# Minibinder design against lumazine synthase

The target was 6,7-dimethyl-8-ribityllumazine synthase from Gemmatimonas aurantiaca, an enzyme of riboflavin biosynthesis. The site was mostly helical, with a short loop and the edge of a strand, and mixed nonpolar side chains with charged ones.

Target sequence: MAEFSGEPRGEGRRIVVVASRFNEGVTVPLAEGAVSALVGKGVAFDNIDVLWVPGAWELPVAVRRALSSERYDAAVAVGAVIRGDTPHFDIVAGETARGLMEASRDFDVPVTLGLLTTDTLEQAEARAGGVHGNKGADAALAALEVLDLFDRALPANDYDEDGE

Starting binder, 91 residues: NRDVEKVARLAAVARRFLRPGGFDDAQFDELNEIYDELREMRENGDDDRERFREIVERFIEALEELESETDDPERIRFARVAIEFLEEILQ

Predicted complex (target, then binder):
């Protein structure tokens, strides 16, 4: 039996961060936390793109478009959906997460989840650079870790030089 | 100017990553000044290349000082990656 795990190694990686603008007081720190974590692990700054979309609902389509370009090794989705008194919270949070999972599956590329789904703004702020850390940074590190795991244990099929 | 936007974004990221939690207040104040100047240039459409280069050189110096004063490997790596990018901008 062999066991493998990845380390968050950023050298040579190309990453897209897709961030929603809705709740900017939370999502800007999430996106910056993701970018800072990537740079801190050695991702070149020019190898990081940030795409801003209006809200969490637009995260899956933007991630999907970015991955279809084949310019990125992974995507980090960041956003914040904060519960109101209505059931719309569950629909937006659930369909966003599902759409991101589908994009990851369809393109066979890591799409990590820095989407905060909280009852209050204060809870979201605590997880966007506050006392409970930064979920955008956590998602970025997870993306690098999964990429490293795949390189070590499950490399994609290589093309030989002769096209065989 | 795309270079001004890229450097301003790096400054915003650096401010957040390097915020005081044991840092010298003067280093953080310098990063804030650099960010504010870059934001001003972006907002005003200022394309003064000499002013921009001077700001980038100040940013590199601030990051070099950080690199020499911290023993946190992630902060050292951040500073090195950021400096490499800024040096390419000056090319």
């Amino acid at each position: 039996m062999a066991e493998f795990s990845g380390e968050p190694r950023g050298e040579g990686r190309r990453i897209v961060v897709v961030a929603s603008r809705f709740n900017e007081g939370v999502t800007v720190p999430l996106a910056e936390g993701a970018v800072s974590a990537l740079v801190g692990k050695g991702v070149a700054f020019d190898n990081i793109d940030v795409l801003w979309v209006p809200g969490a609902w637009e995260l899956p389509v933007a991630v999907r478009r970015a991955l279809s370009s084949e310019r990125y090794d992974a995507a980090v989705a960041v956003g914040a959906v904060i519960r109101g008194d209505t059931p719309h919270f569950d629909i937006v949070a659930g369909e966003t997460a599902r759409g991101l999972m589908e994009a990851s599956r369809d393109f066979d590329v890591p799409v990590t989840l820095g989407l905060l789904t909280t009852d209050t703004l204060e809870q979201a702020e605590a997880r966007a650079g506050g006392v409970h850390g930064n979920k955008g940074a956590d998602a970025a590190l997870a993306a690098l870790e999964v990429l490293d795991l795949f390189d070590r244990a499950l490399p994609a099929n290589d093309y030989d030089e002769d096209g065989e | 100017n795309r270079d001004v936007e890229k450097v301003a974004r790096l400054a915003a990221v650096a401010r957040r990553f390097l915020r005081p939690g044991g840092f010298d207040d003067a280093q953080f104040d310098e990063l804030n000044e650099i960010y504010d100047e870059l934001r001003e240039m972006r907002e005003n459409g200022d394309d003064d290349r000499e002013r921009f280069r001077e700001i980038v050189e100040r940013f590199i110096e601030a990051l070099e000082e950080l690199e020499s004063e911290t023993d946190d490997p992630e902060r050292i790596r951040f500073a090195r990656v950021a400096i490499e990018f800024l040096e390419e901008i000056l090319q």

The binder met the site with helices 1 and 4, facing the target's surface from Pro29 to Asp46. Each round was compared with the baseline, the best design up to that point. None of these binders was made or assayed, and all structures and binding effects are predictions.

## Round 1: V81N

V81N was predicted to weaken binding. The binder's Val81, on helix 4, had rested against the target's Val39, Gly42 and Ala44. With asparagine there, the complex could not be modelled reliably. A polar amide was probably a poor substitute for valine on this small nonpolar patch.

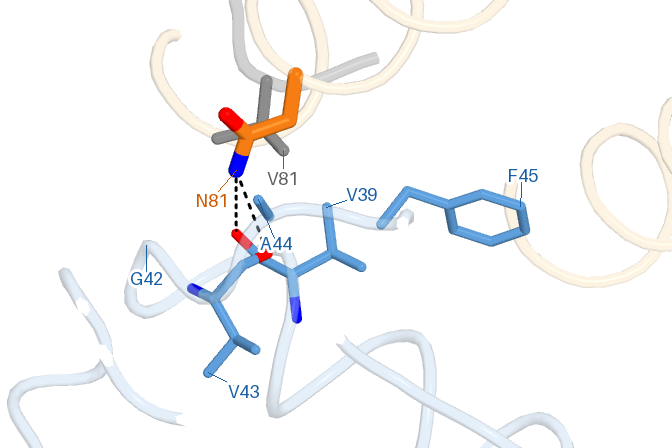
V81N beside target Val39, Gly42, Val43, Ala44 and Phe45, with the old side chain in gray, the new one in orange and target residues in blue. Dashes in these pictures mark polar contacts in a single prediction; the discussion ignores those that don't recur across predictions.

## Round 2: E88K

E88K gave a predicted gain. On helix 4, the binder's Glu88 had placed a negative charge near the target's Asp46, whereas lysine formed a salt bridge with it. The binder's Lys6 lost its own bridge to Asp46, so the benefit may have come mainly from removing the repulsion. This design became the baseline.

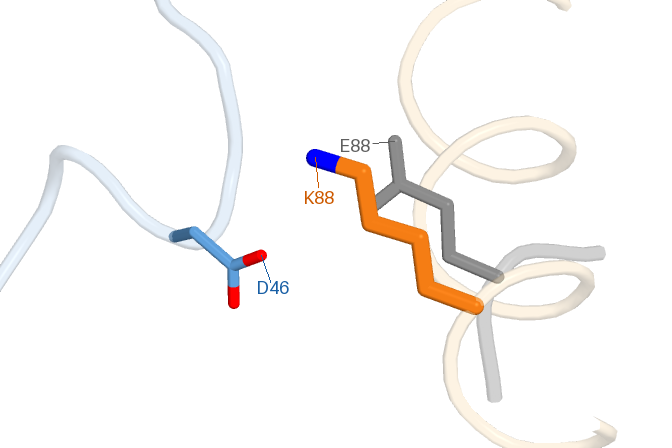
E88K and target Asp46.

## Round 3: V13L

The V13L variant was a poorer predicted binder. Val13, on the binder's helix 1, had touched the target's Val35 and Ser36. Leucine kept Val35 but exchanged Ser36 for Glu32 and Phe45. Elsewhere, binder Arg16 lost contact with target Pro29, while binder Arg77 lost a salt bridge to target Glu11 and came near the like-charged Lys41. The longer side chain may have shifted the fit of both helices.

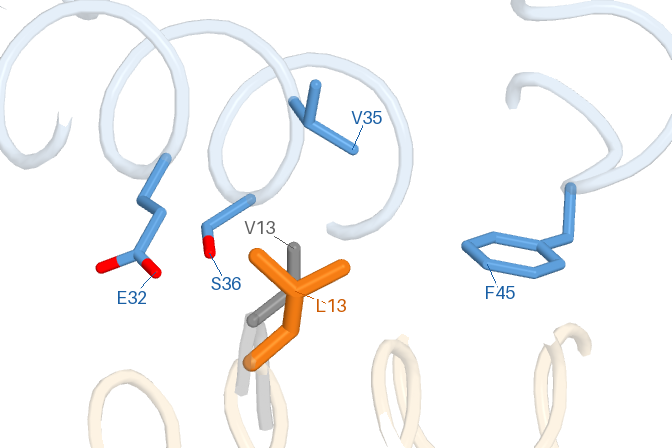
V13L among target Glu32, Val35, Ser36 and Phe45.

## Round 4: V81N

V81N, now made on the baseline carrying Lys88, again brought a predicted loss. This time its contacts could be read: Asn81 still touched the target's Val39 and Ala44, lost Gly42, and hydrogen-bonded to the backbone of Val43 and Phe45. Those bonds apparently did not repay the cost of taking an amide out of water and giving up valine's nonpolar fit.

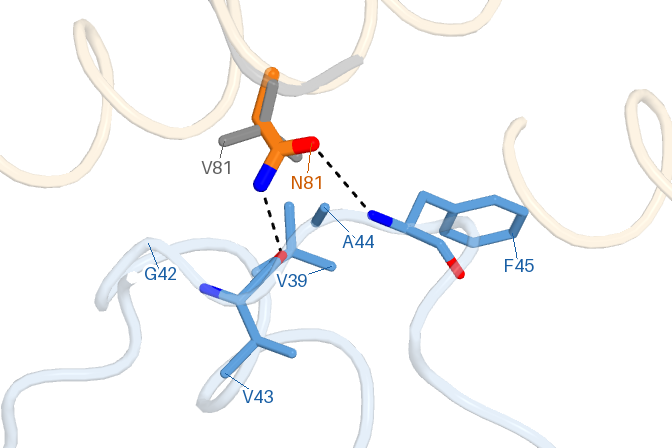
V81N with target Val39, Gly42, Val43, Ala44 and Phe45.

## Round 5: A12K + R77Y + F78G

A12K + R77Y + F78G was expected to be a much weaker binder, and no dependable complex emerged. The binder's Ala12 had only grazed target Glu32, but the two helix 4 residues had done more. Arg77 had bridged to target Glu11, hydrogen-bonded to the Gly40 backbone and lain against Lys41 and Gly42, while Phe78 had covered Ser36, Val39 and Gly40. Glycine removed that ring and tends to destabilize helices, a plausible cause that this combination could not isolate.

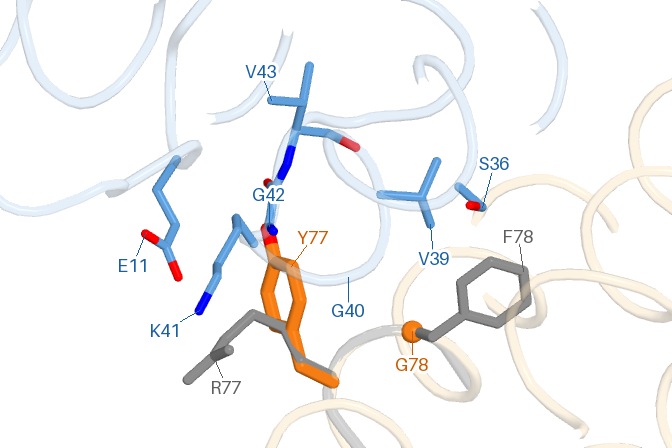
R77Y and F78G laid onto the baseline pose, with target Glu11, Ser36 and Val39 through Val43.

## Round 6: A12R

On its own, A12R was predicted to weaken binding. Where alanine on helix 1 had scarcely reached the target's Glu32, arginine lay against it and formed a salt bridge. These contacts did not explain the result. Glu32 already paired with the binder's Arg16, so a second positive partner may have had little to add.

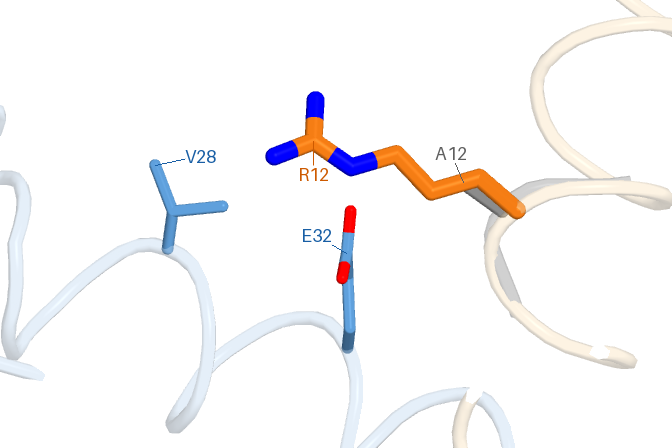
A12R near target Val28 and Glu32.

## Round 7: R77Y + V81Y + F85L

A large predicted loss followed R77Y + V81Y + F85L, which left the binder's placement uncertain. All three edits lay on helix 4. Tyrosine removed the charge that binder Arg77 had offered target Glu11, a second tyrosine replaced the compact Val81, and leucine replaced the Phe85 ring that had met target Phe45 and Asp46. Crowding and lost aromatic contact were both possible, but could not be separated.

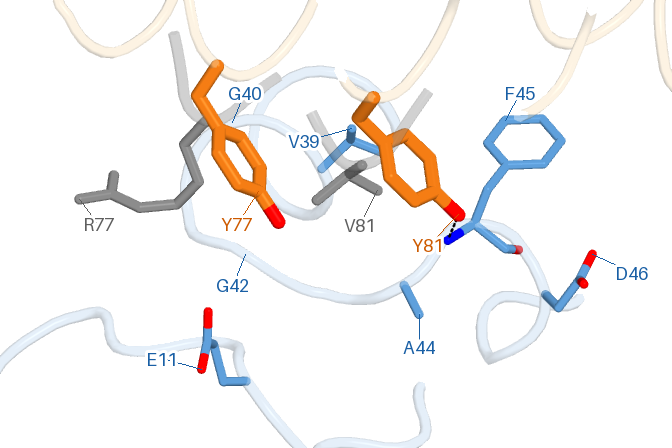
V81Y and R77Y with target Glu11, Val39, Gly40, Gly42, Ala44, Phe45 and Asp46.

## Round 8: A12R + R77P + K88R

A12R + R77P + K88R produced a far poorer predicted binder. The binder's Arg12 bridged to target Glu32, and Arg88 preserved the bridge to Asp46. Pro77, however, only brushed target Val39 and Gly40, without arginine's salt bridge or backbone hydrogen bond. Proline can also distort a helix, making it the likeliest contributor, although it was not tested alone.

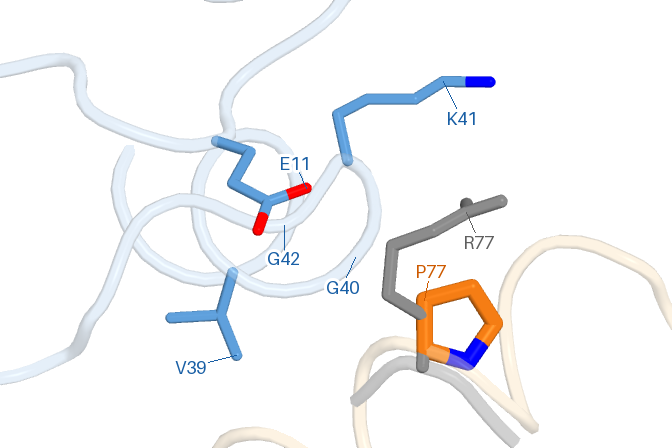
R77P facing target Glu11, Val39, Gly40, Lys41 and Gly42.

## Round 9: L10R

L10R was predicted to weaken binding sharply. The binder's Leu10, on helix 1, had leaned on the target's Phe45, and the arginine variant had no well-defined binding mode. So large an effect from a single edit suggested that this position needed a nonpolar side chain, to cover Phe45 and perhaps to support the binder's own fold.

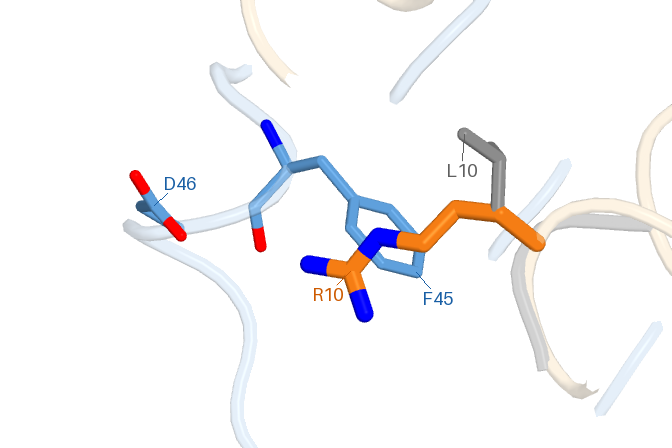
L10R superimposed on the baseline pose, near target Phe45 and Asp46.

## Round 10: L10E + F78D + F85V

With L10E + F78D + F85V, the design was expected to be a much weaker binder, and it could not be placed with confidence. The binder's Leu10 and Phe85 had both contacted target Phe45, while Phe78 had covered Ser36, Val39 and Gly40. Two of these hydrophobic residues became acids and the third shrank. Carboxylates are costly to bury, so the combination probably undermined the nonpolar center of the interface.

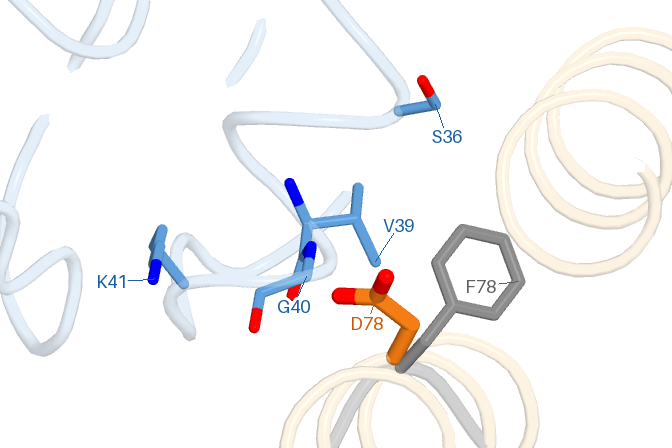
F78D laid onto the baseline pose, with target Ser36, Val39, Gly40 and Lys41.

## Round 11: L10W + F17N + E74W

L10W + F17N + E74W also gave a large predicted loss, with no credible bound arrangement. Tryptophan added bulk where binder Leu10 had met target Phe45, and asparagine removed the Phe17 ring from target Ser36 and Gly40. The other tryptophan replaced binder Glu74, the salt-bridge partner of target Lys41. Any of these changes could have contributed.

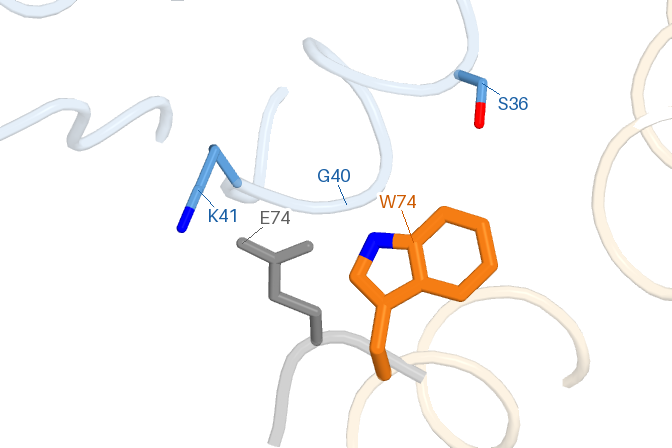
E74W near target Ser36, Gly40 and Lys41.

## Round 12: A12M + V13P + P20R

The A12M + V13P + P20R variant was a far poorer predicted binder, and its position on the target was unresolved. The binder's Ala12 had been marginal to the interface, and Pro20, in a loop, had made no consistent target contact. Val13 had sat directly on target Val35 and Ser36. Proline there may have disrupted helix 1, since it cannot donate a backbone hydrogen bond, though the other edits could not be excluded.

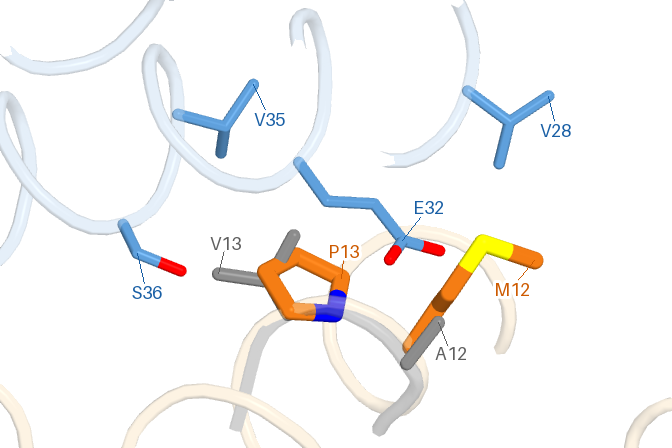
V13P and A12M with target Val28, Glu32, Val35 and Ser36.

## Round 13: A12K

A12K alone led to a predicted loss. Like arginine in round 6, the binder's Lys12 turned a glancing contact with target Glu32 into a salt bridge without improving the design, and the contacts again offered no explanation. This loss was smaller than that of round 5, suggesting that the helix 4 edits had added to the damage there.

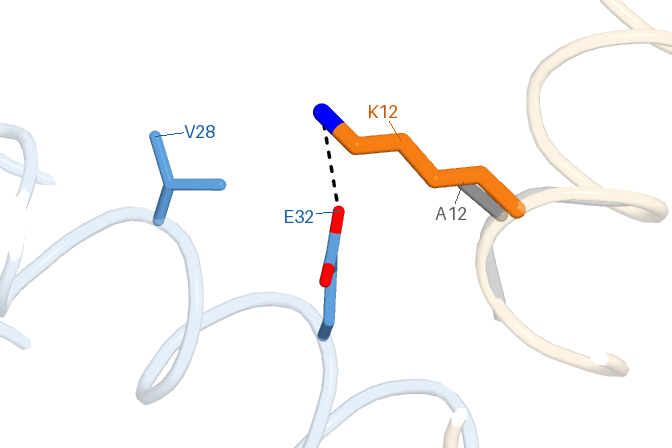
A12K near target Val28 and Glu32.

## Round 14: L10N + R16F + E74K

L10N + R16F + E74K was predicted to weaken binding greatly and yielded no trustworthy complex. Asparagine made the binder's contact with target Phe45 polar. Phenylalanine replaced binder Arg16, which had touched target Pro29 and bridged to Glu32, and Lys74 put a positive charge where glutamate had paired with target Lys41. Each change was chemically unfavorable, but their shares remained unknown.

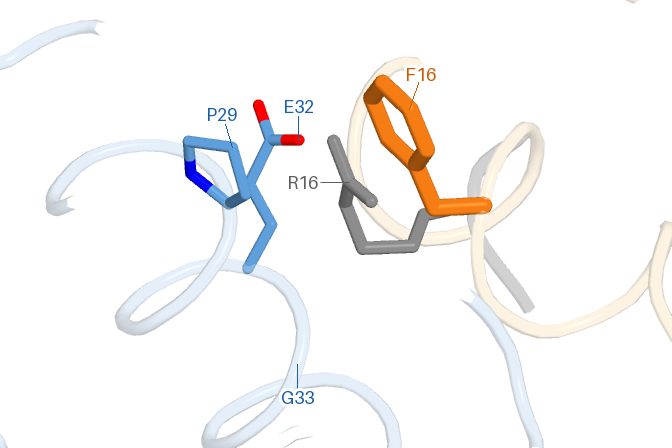
R16F superimposed on the baseline pose, with target Pro29, Glu32 and Gly33.

## Round 15: F85M

F85M caused a large predicted loss. The binder's Phe85 had lain against the target's Phe45 and Asp46, and with methionine the binding mode became uncertain. Methionine is also hydrophobic, so the position seemed to depend on the broad, rigid shape of the ring. That reading was consistent with the leucine and valine variants of rounds 7 and 10.

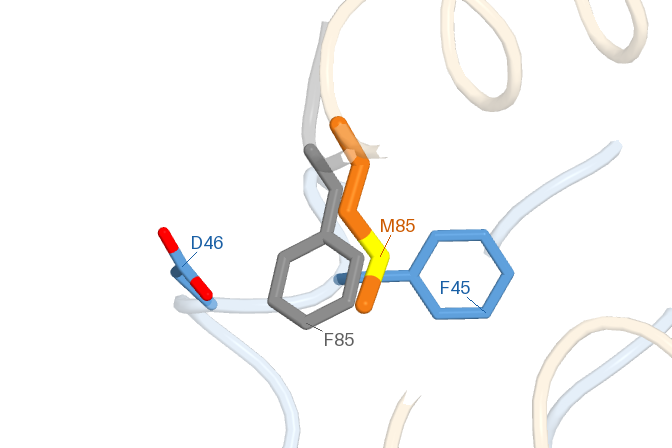
F85M beside target Phe45 and Asp46.

## Round 16: R77Q + F78L + V81Q

R77Q + F78L + V81Q was expected to be a much weaker binder, with no reliable docking. These binder residues had together covered the target's Val39, Gly40 and the adjoining loop. The edits removed the charge at position 77, reduced the side chain at 78 and made 81 polar. The last change echoed V81N, although its contribution here was not isolated.

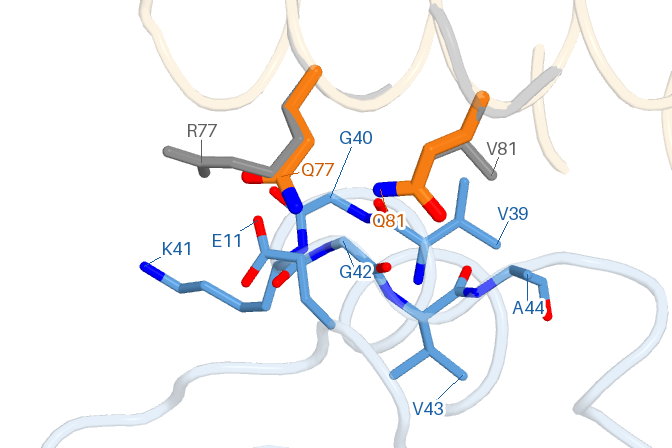
V81Q and R77Q laid onto the baseline pose, with target Glu11 and Val39 through Ala44.

## Round 17: R9I + F17Y + E74H

For R9I + F17Y + E74H, the result was a large predicted loss and an ill-defined complex. The binder's Arg9, on helix 1, had touched target Phe45, and isoleucine offered a shorter, branched replacement. Tyrosine added a hydroxyl to the ring lying on target Ser36 and Gly40, while histidine removed the negative charge facing target Lys41. The earlier contacts did not single out a cause.

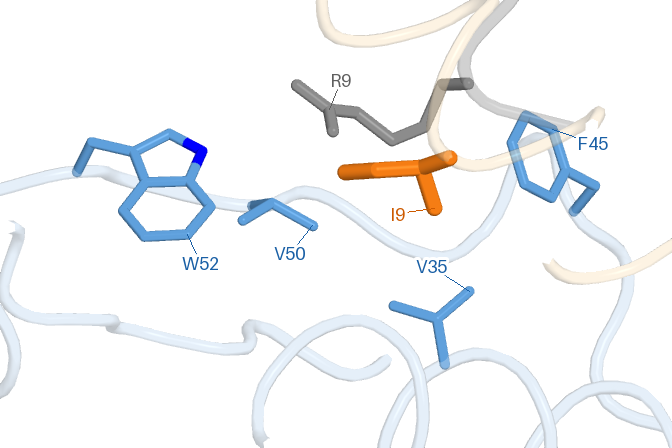
R9I with target Val35, Phe45, Val50 and Trp52.

## Round 18: R9F + A12R + R77T

R9F + A12R + R77T was predicted to strengthen binding and became the baseline. Where binder Arg9 had touched only target Phe45, phenylalanine reached Val35, Phe45 and Val50. Binder Arg12 bridged to target Glu32. Binder Thr77 simply rested on target Gly40, giving up arginine's backbone hydrogen bond, its bridge to Glu11 and its contacts with Lys41 and Gly42.

Wider nonpolar coverage by Phe9 was an appealing explanation, since A12R alone had been a predicted loss. Threonine also removed a positive charge from the vicinity of target Lys41. Neither R9F nor R77T was tried alone, so the credit belonged to the combination.

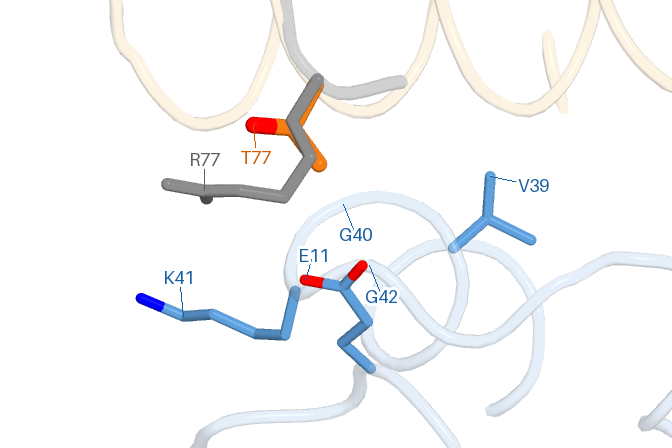
R77T with target Glu11, Val39, Gly40, Lys41 and Gly42.

## The best design

The best design carried R9F + A12R + R77T + E88K. It was a far better predicted binder than the starting design, and its interface was modelled with confidence.

Final sequence: NRDVEKVAFLARVARRFLRPGGFDDAQFDELNEIYDELREMRENGDDDRERFREIVERFIEALEELESETDDPERITFARVAIEFLEKILQ

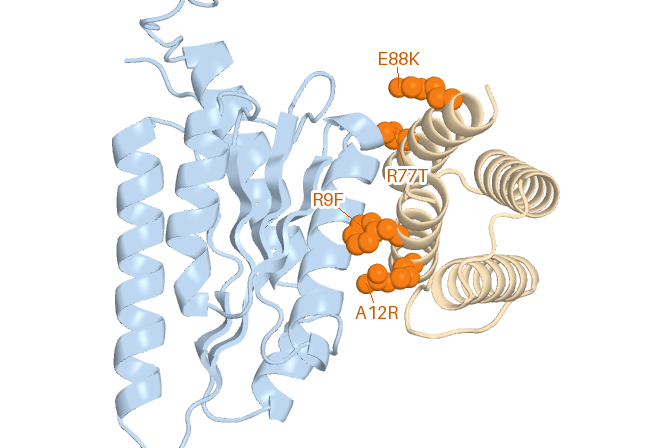
The whole final complex, with the target in pale blue, the binder in pale orange and side chains that differ from the start as orange spheres.

## What this target wants from a binder

The predictions favored a closely fitted nonpolar center. Around the target's Phe45, that meant leucine at binder position 10 and phenylalanine at 85, with the best design adding Phe9 to reach target Val35 and Val50. Compact valines suited positions 13, over target Val35 and Ser36, and 81, over Val39 and Ala44. The binder's Phe17 and Phe78 covered the surface around target Ser36, though both were changed only in combinations.

At the rim, the predictions favored complementary charge, most clearly binder Lys88 opposite target Asp46. The best design also retained Arg16 against target Glu32 and Glu74 against target Lys41. Position 77 could do without arginine, at least with threonine in the round 18 combination.

The predictions argued against polar or charged residues at binder positions 10 and 81, leucine at 13, loss of the ring at 85 and an acid facing target Asp46. Proline or glycine in the contact helices appeared only in combinations with large predicted losses. New polar contacts were not enough by themselves: the hydrogen bonds of Asn81 and the salt bridges from position 12 accompanied weaker predicted binding when introduced alone.